# Shaping a nanobody against VPS28

The starting design is a nanobody that sits on a mostly helical face of its target, the C-terminal domain of vacuolar protein sorting-associated protein 28 (VPS28) from Dictyostelium discoideum.

Starting nanobody: DVQLVESGGGLVQAGGSLRLSCAASGFTISNSTMYWGRQAPGKGREWVSGIVVSYGLTAYASSVKGRFTISRDNAKNTLYLQMNNLKPEDTALYYCARMAYYPGGGWDDDYDHWGQGTQVTVSS

Target: AMAKNVAEAVQLFITTMDSIRLKLVSVDGIYPLLSDLMESLNKNQWLGPTFEGKEKIKNWISILNQMKATDELDDDQSRQLLFDLDNSYNIFYKAIK

A model of the two together, with the target as the first chain:
Amino acid sequence: AMAKNVAEAVQLFITTMDSIRLKLVSVDGIYPLLSDLMESLNKNQWLGPTFEGKEKIKNWISILNQMKATDELDDDQSRQLLFDLDNSYNIFYKAIK
Amino acid sequence: DVQLVESGGGLVQAGGSLRLSCAASGFTISNSTMYWGRQAPGKGREWVSGIVVSYGLTAYASSVKGRFTISRDNAKNTLYLQMNNLKPEDTALYYCARMAYYPGGGWDDDYDHWGQGTQVTVSS
């Protein structure tokens, strides 16, 4: 049976990447998604304390903390965020098995 | 088994309003990212409006912002598009879609499910 915590993290990864595809890249839009994703990954203790996928997400949260709520990521930042999320999700996905 | 069925289109005079519906089956919209697109004769598909349903986050193309409102009713598993102050350039086949993402394929892979659409015609 699929664990609740794994399903939650998968949903949050996908939802966050979908949001970037919709250009919902304002700080007040994307920050809650990244925060919820990070919280969800922390609940997946089986990943261990050094799960590689968290570092990029933590760095993006730090970047967003330095921005105004109504600021938006530019196109380059949005592409990089999507790339980083895709990589983190692939690492997470492969780790499930 | 995923199905999206649009309705509510029709002929309307410029300045008028229509409300489109998109009935979803085979999945629950409450956990999905949904959007409306449109295709005018002789043109490619154009994104119109989207919603991250679980977070209530909405986005609009600049051409429709302030005139169109995306919404949903999770209990009815239905997505809506309220279109006000319609213009002749809004004439198009309108369709709803569920956004999909495939790991390892990146965001260039398009697995989205699309409905067949409902025609909106705005006369001048």
């Amino acid at each position: 049976a699929m664990a609740k915590n794994v399903a939650e993290a998968v949903q949050l990864f996908i939802t966050t990447m979908d949001s970037i595809r919709l250009k919902l890249v304002s700080v007040d839009g994307i920050y809650p998604l990244l925060s919820d994703l990070m919280e969800s990954l922390n609940k997946n203790q089986w990943l261990g304390p050094t799960f590689e996928g968290k570092e990029k997400i933590k760095n993006w949260i730090s970047i967003l903390n330095q921005m105004k709520a109504t600021d938006e990521l530019d196109d380059d930042q949005s592409r990089q965020l999507l790339f980083d999320l895709d990589n983190s999700y692939n690492i997470f996905y492969k780790a499930i098995k | 088994d995923v199905q999206l069925v649009e309705s509510g289109g029709g002929l309307v005079q410029a300045g008028g309003s229509l409300r489109l519906s998109c009935a979803a089956s085979g999945f629950t919209i409450s956990n999905s990212t949904m959007y409306w697109g449109r295709q005018a004769p002789g043109k490619g598909r154009e994104w119109v409006s989207g919603i991250v349903v679980s977070y209530g986050l909405t986005a609009y193309a600049s051409s429709v912002k302030g005139r169109f409102t995306i919404s949903r009713d999770n209990a009815k598993n239905t997505l809506y598009l309220q279109m006000n102050n319609l213009k002749p350039e809004d004439t198009a086949l309108y369709y709803c879609a569920r956004m999909a993402y495939y790991p390892g394929g990146g965001w260039d892979d398009d697995y989205d499910h699309w409905g067949q659409g409902t025609q909106v015609t705005v006369s001048s």

Numbering runs sequentially along each chain, with no antibody scheme. The binder's T33 in CDR1, W47 in the framework and M99 in CDR3 gather around target L22, and T33 hydrogen bonds to target D18. CDR2 reaches toward target L33 and D36, while CDR3 covers target M17, R21, L82 and D86.

All structures and binding effects here are computed, and however plausible, none has been measured.

## 1. V52I, Y55R and W107I

Binder V52 touches target S19, Y55 lies against L12, T15 and L33 and hydrogen bonds to D36, and W107 rests on R21 and L82. What happens with V52I, Y55R and W107I?

The design scores above the start, and all three edits carry forward. I52 touches target T15, D18, S19 and L22, R55 keeps only L33, and I107 meets L82 and D86. Binder Y101 shifts its hydrogen bonding from target D86 to D18. Closer packing around D18 may help, but no edit can be credited alone.

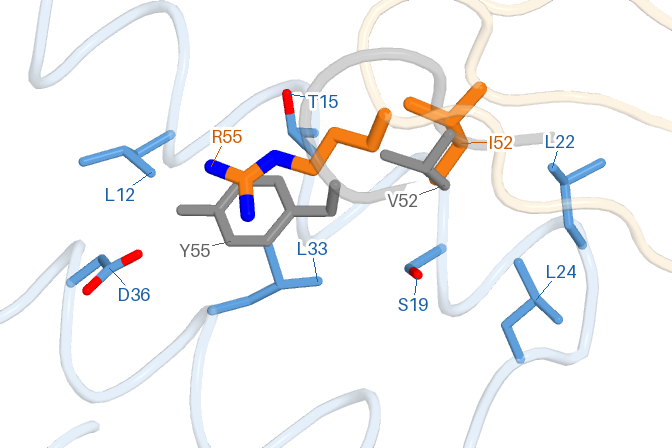
Y55R and V52I near target S19, L33 and D36, with old side chains gray, new ones orange and target residues blue. These views use one predicted model apiece and draw its polar contacts as dashes; the description keeps to bonds found in a majority of the models.

## 2. T33H and M99E

Binder T33 hydrogen bonds to target D18 and touches L22, while M99 lies across D18, R21 and L22. How do T33H and M99E fare?

Predicted binding is far weaker than for the best design so far, and no reliable pose emerges. Glutamate may be repelled by target D18, and histidine may crowd the site.

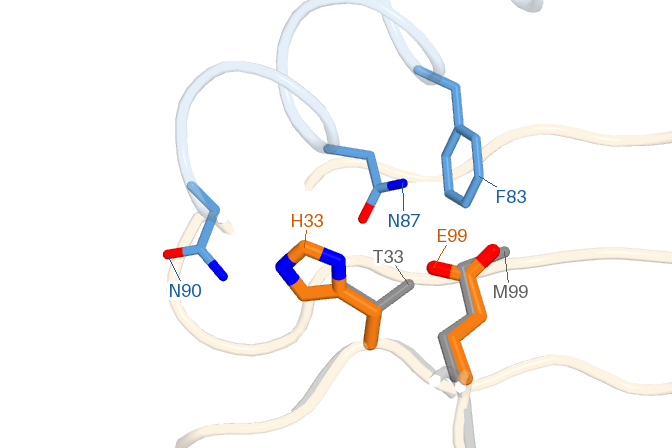
T33H and M99E, with the old binder overlaid on the new pose and target F83, N87 and N90 drawn.

## 3. Y101R, G106Y and Y111L

In CDR3, Y101 contacts target I14, M17 and R21 and hydrogen bonds to D18. Binder G106 grazes target D86, and Y111 has no lasting contact. What do Y101R, G106Y and Y111L do?

They score far below the best design so far, leaving the binder's placement uncertain. Losing the well-packed Y101 ring is a plausible cause, though the edits cannot be separated.

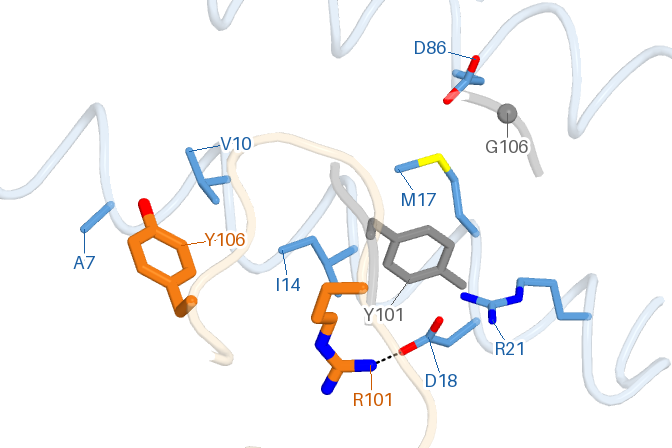
Y101R and G106Y with target I14, M17, D18, R21 and D86.

## 4. G50L, T58W and Y101L

In CDR2, G50 and T58 lightly touch target L22 and L24, respectively. What follows when G50L and T58W join Y101L, which replaces the tyrosine bonded to target D18?

In silico, the design underperforms the best design so far by a wide margin, with no dependable pose. Added bulk in CDR2 and the loss of tyrosine's ring and hydroxyl could both contribute.

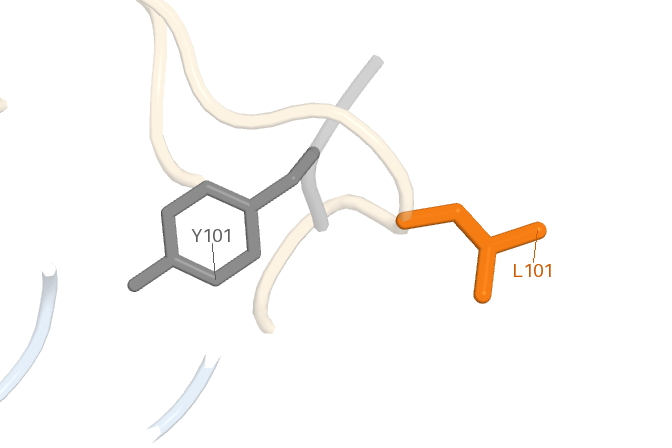
Y101L, with the old binder overlaid on the new pose and no target residue near enough to draw.

## 5. Y101R, G106H and D112Y

Binder D112 forms a salt bridge with target R21, while Y101 bonds to D18 and G106 brushes D86. Where do Y101R, G106H and D112Y lead?

The result scores far below the best design so far, and its contacts are unresolved. The edits remove an acidic partner of target R21 and add positive charge nearby, probably a poor electrostatic match.

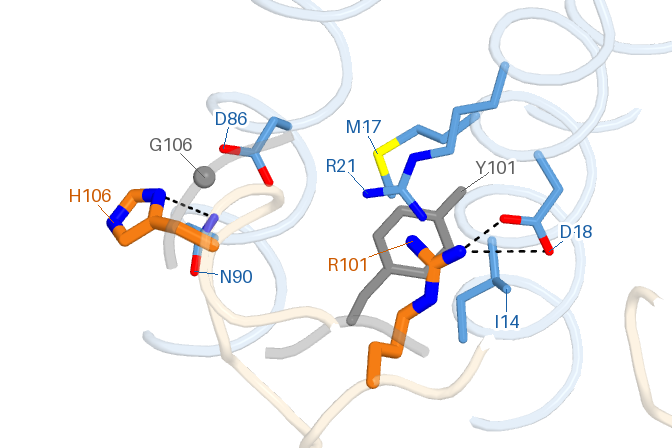
Y101R and G106H with target M17, D18, R21, D86 and N90.

## 6. M34L

Binder M34, in CDR1, makes no consistent contact with the target. What is the effect of M34L?

Predicted binding is stronger, making this the best design so far, and L34 carries forward. The leucine has no steady target contact either, but the backbone of binder G104 regains a hydrogen bond to target N90 seen at the start. Leucine may adjust how the loops are supported, although its own contacts do not explain the gain.

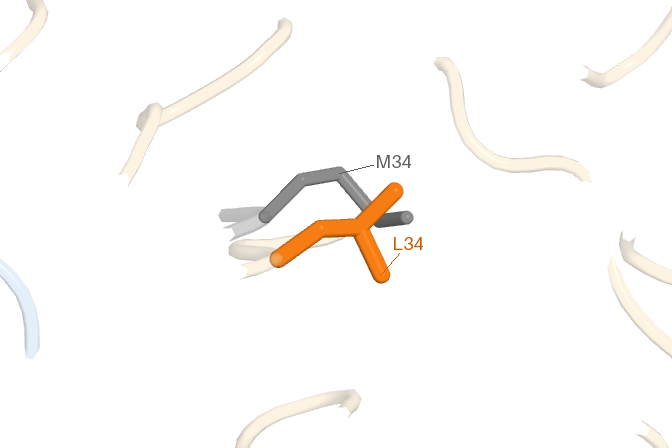
M34L, with no target residue close enough to show.

## 7. M99R and A100Q

Binder M99 rests on target D18, R21 and L22, and A100 just reaches R21. How does the design respond to M99R and A100Q?

It scores far below the best design so far and has no trustworthy pose. Arginine could in principle pair with target D18, but R21 is also close. Since M99E also appeared in a losing design, this mixed patch may prefer an uncharged side chain, though neither edit is tested alone.

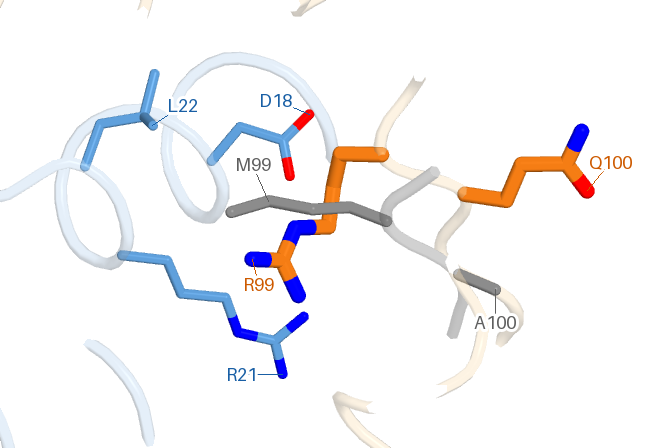
M99R and A100Q with target D18, R21 and L22.

## 8. Y101F

Binder Y101 lies against target I14, M17 and R21 and hydrogen bonds to both the side chain and backbone of D18. What happens when Y101F removes its hydroxyl?

The design underperforms the best design so far in silico. F101 holds no steady contact, and binder Y102 moves onto target I14 and M17. Binder W47 picks up target K23, while G104 loses its bond to N90. The hydroxyl seems to anchor the ring, and with it the loop.

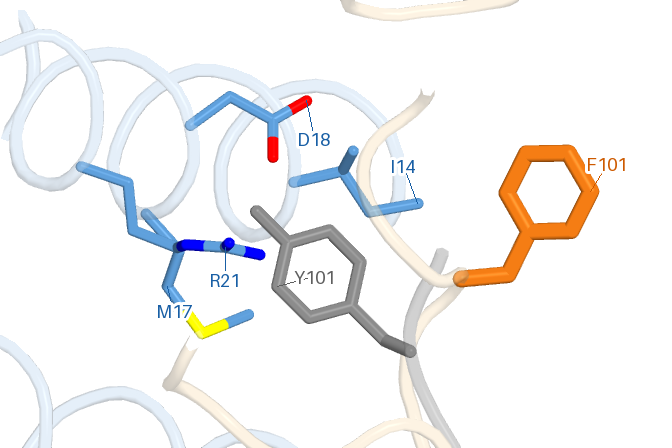
Y101F with target I14, M17, D18 and R21.

## 9. A100D, G106K and D112E

Binder A100 and G106 skim target R21 and D86, respectively, and D112 pairs with R21. What comes of A100D, G106K and D112E?

Predicted binding is much weaker than for the best design so far, and the pose is uncertain. The charges look complementary on paper, but salt bridges also need suitable geometry, which longer side chains and the loss of a flexible glycine may disturb.

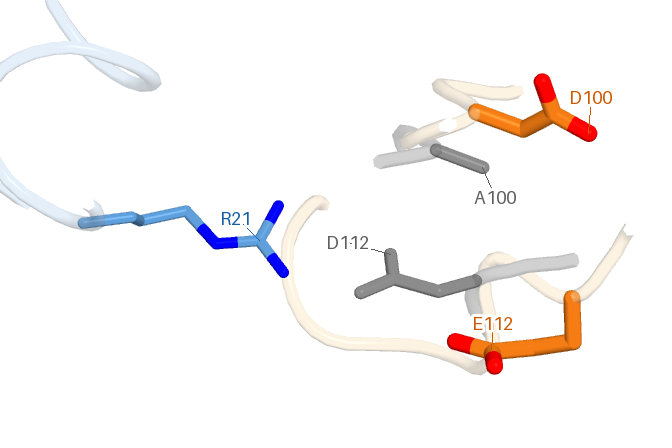
D112E and A100D with target R21.

## 10. G50L and T58F

Binder G50 and T58 make only glancing contact with target L22 and L24. How do G50L and T58F perform with Y101 left in place?

They score far below the best design so far, without a convincing pose. Hydrophobic groups generally suit leucines, so the likelier trouble is a lack of room.

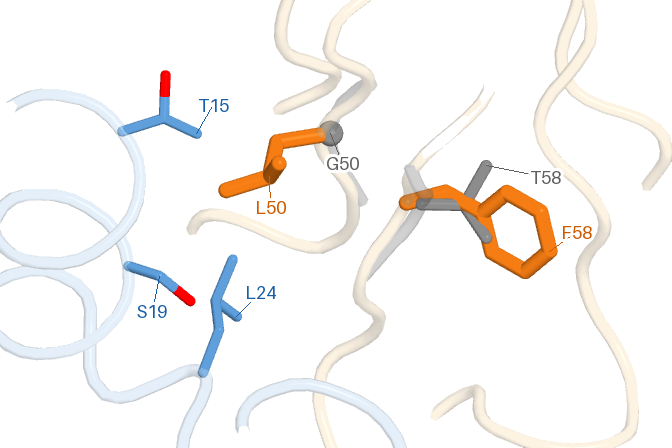
G50L and T58F, with the old binder overlaid on the new pose and target T15, S19 and L24 drawn.

## 11. G50V

What does G50V do alone, at the binder glycine that grazes target L22?

It greatly underperforms the best design so far in silico, and the binder cannot be placed reliably. This edit isolates the position. Together with both G50L designs, it suggests that the site needs glycine's small size or backbone freedom.

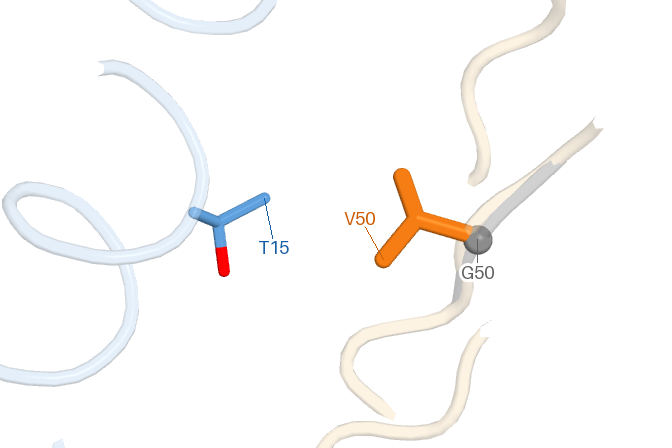
G50V, with the old binder overlaid on the new pose and target T15 drawn.

## 12. I52K, P103N and G106R

Binder I52 now touches target D18, S19 and L22, P103 rests on Y93, and G106 brushes D86. What is the result of I52K, P103N and G106R?

Predicted binding is far weaker than for the best design so far, with no credible pose. Lysine may sit poorly against target L22, and replacing proline and glycine may reshape CDR3.

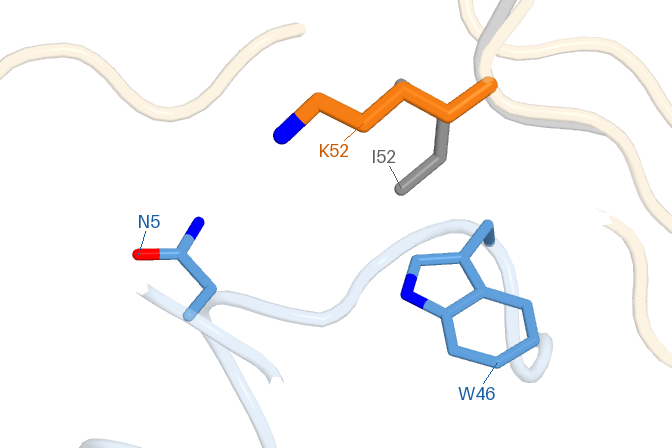
I52K, with the old binder overlaid on the new pose and target N5 and W46 drawn.

## 13. R55N and Y101L

Binder R55 currently touches target T15, while Y101 spans I14, M17, D18 and R21. How do R55N and Y101L compare?

The pair scores far below the best design so far, and no pose is clear. Leucine, like phenylalanine, cannot supply tyrosine's side-chain hydrogen bonds, which may explain the loss, though R55N could share the blame.

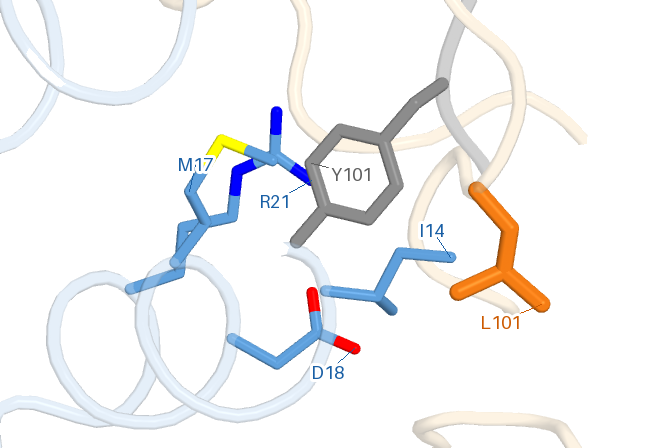
Y101L with target I14, M17, D18 and R21.

## 14. N31T, Y101R and G106Y

Binder N31, in CDR1, has no stable contact, while Y101 bonds to target D18 and G106 skims D86. What happens with N31T, Y101R and G106Y?

The design heavily underperforms the best design so far in silico. T31 still has no steady contact. R101 touches target I14 and forms a salt bridge with D18, while Y106 meets M17 and hydrogen bonds to D18. However, binder I107 leaves target L82 and D86, and G104 trades N90 for D86. The new bonds apparently do not make up for the rearranged loop.

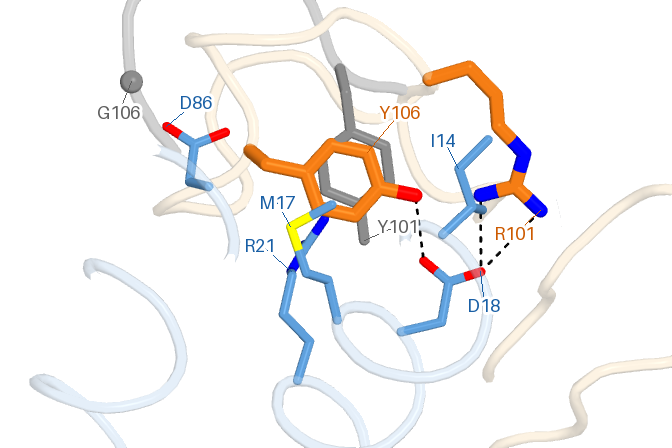
Y101R and G106Y with target I14, M17, D18, R21 and D86.

## 15. I52V and I107Y

Binder I52 contacts target D18, S19 and L22, and I107 lies on L82 and D86. What do I52V, a return to the starting residue, and I107Y bring?

This design outperforms the best design so far in silico, and both edits are kept. V52 touches only target S19. Y107 lies against target M17, D18 and R21 and takes over the hydrogen bonds to D18 from binder Y101, which now bonds to D86. Binder N31 gains a backbone hydrogen bond to target Q11. The new tyrosine plausibly lets CDR3 engage both aspartates, but its effect is not isolated.

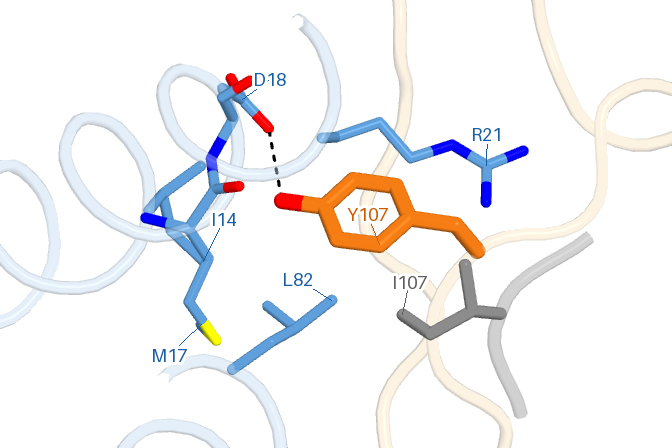
I107Y, with the old binder overlaid on the new pose and target I14, M17, D18, R21 and L82 drawn.

## What this target wants

Design 15 is the best overall, differing from the start by M34L, Y55R and W107Y. Its predicted binding is far stronger than the start's, and its modelled interface is moderately confident.

Final nanobody: DVQLVESGGGLVQAGGSLRLSCAASGFTISNSTLYWGRQAPGKGREWVSGIVVSRGLTAYASSVKGRFTISRDNAKNTLYLQMNNLKPEDTALYYCARMAYYPGGGYDDDYDHWGQGTQVTVSS

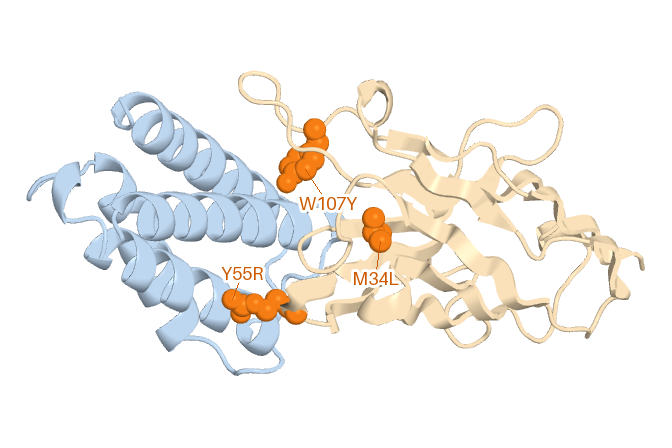
The whole final complex, with the target pale blue, the binder pale orange and side chains that differ from the start as orange spheres.

The predictions favor a binder centered on target M17, D18, R21 and L22. Tyrosines at binder positions 101 and 107 suit this surface, offering rings for packing and hydroxyls for target D86 and D18. Binder T33 adds a small hydrogen-bonding group, while hydrophobic W47 and M99 cover target L22. Leucine is favored at binder position 34, apparently indirectly.

In the final model, binder R55 pairs with target D36, and binder D109 pairs with target R21, as D112 did earlier. The predictions favor keeping glycine at binder position 50 and the hydroxyl at 101. Less certainly, because those edits came in groups, they argue against charge at binder positions 52 and 99, and against bulk at 58 and 106.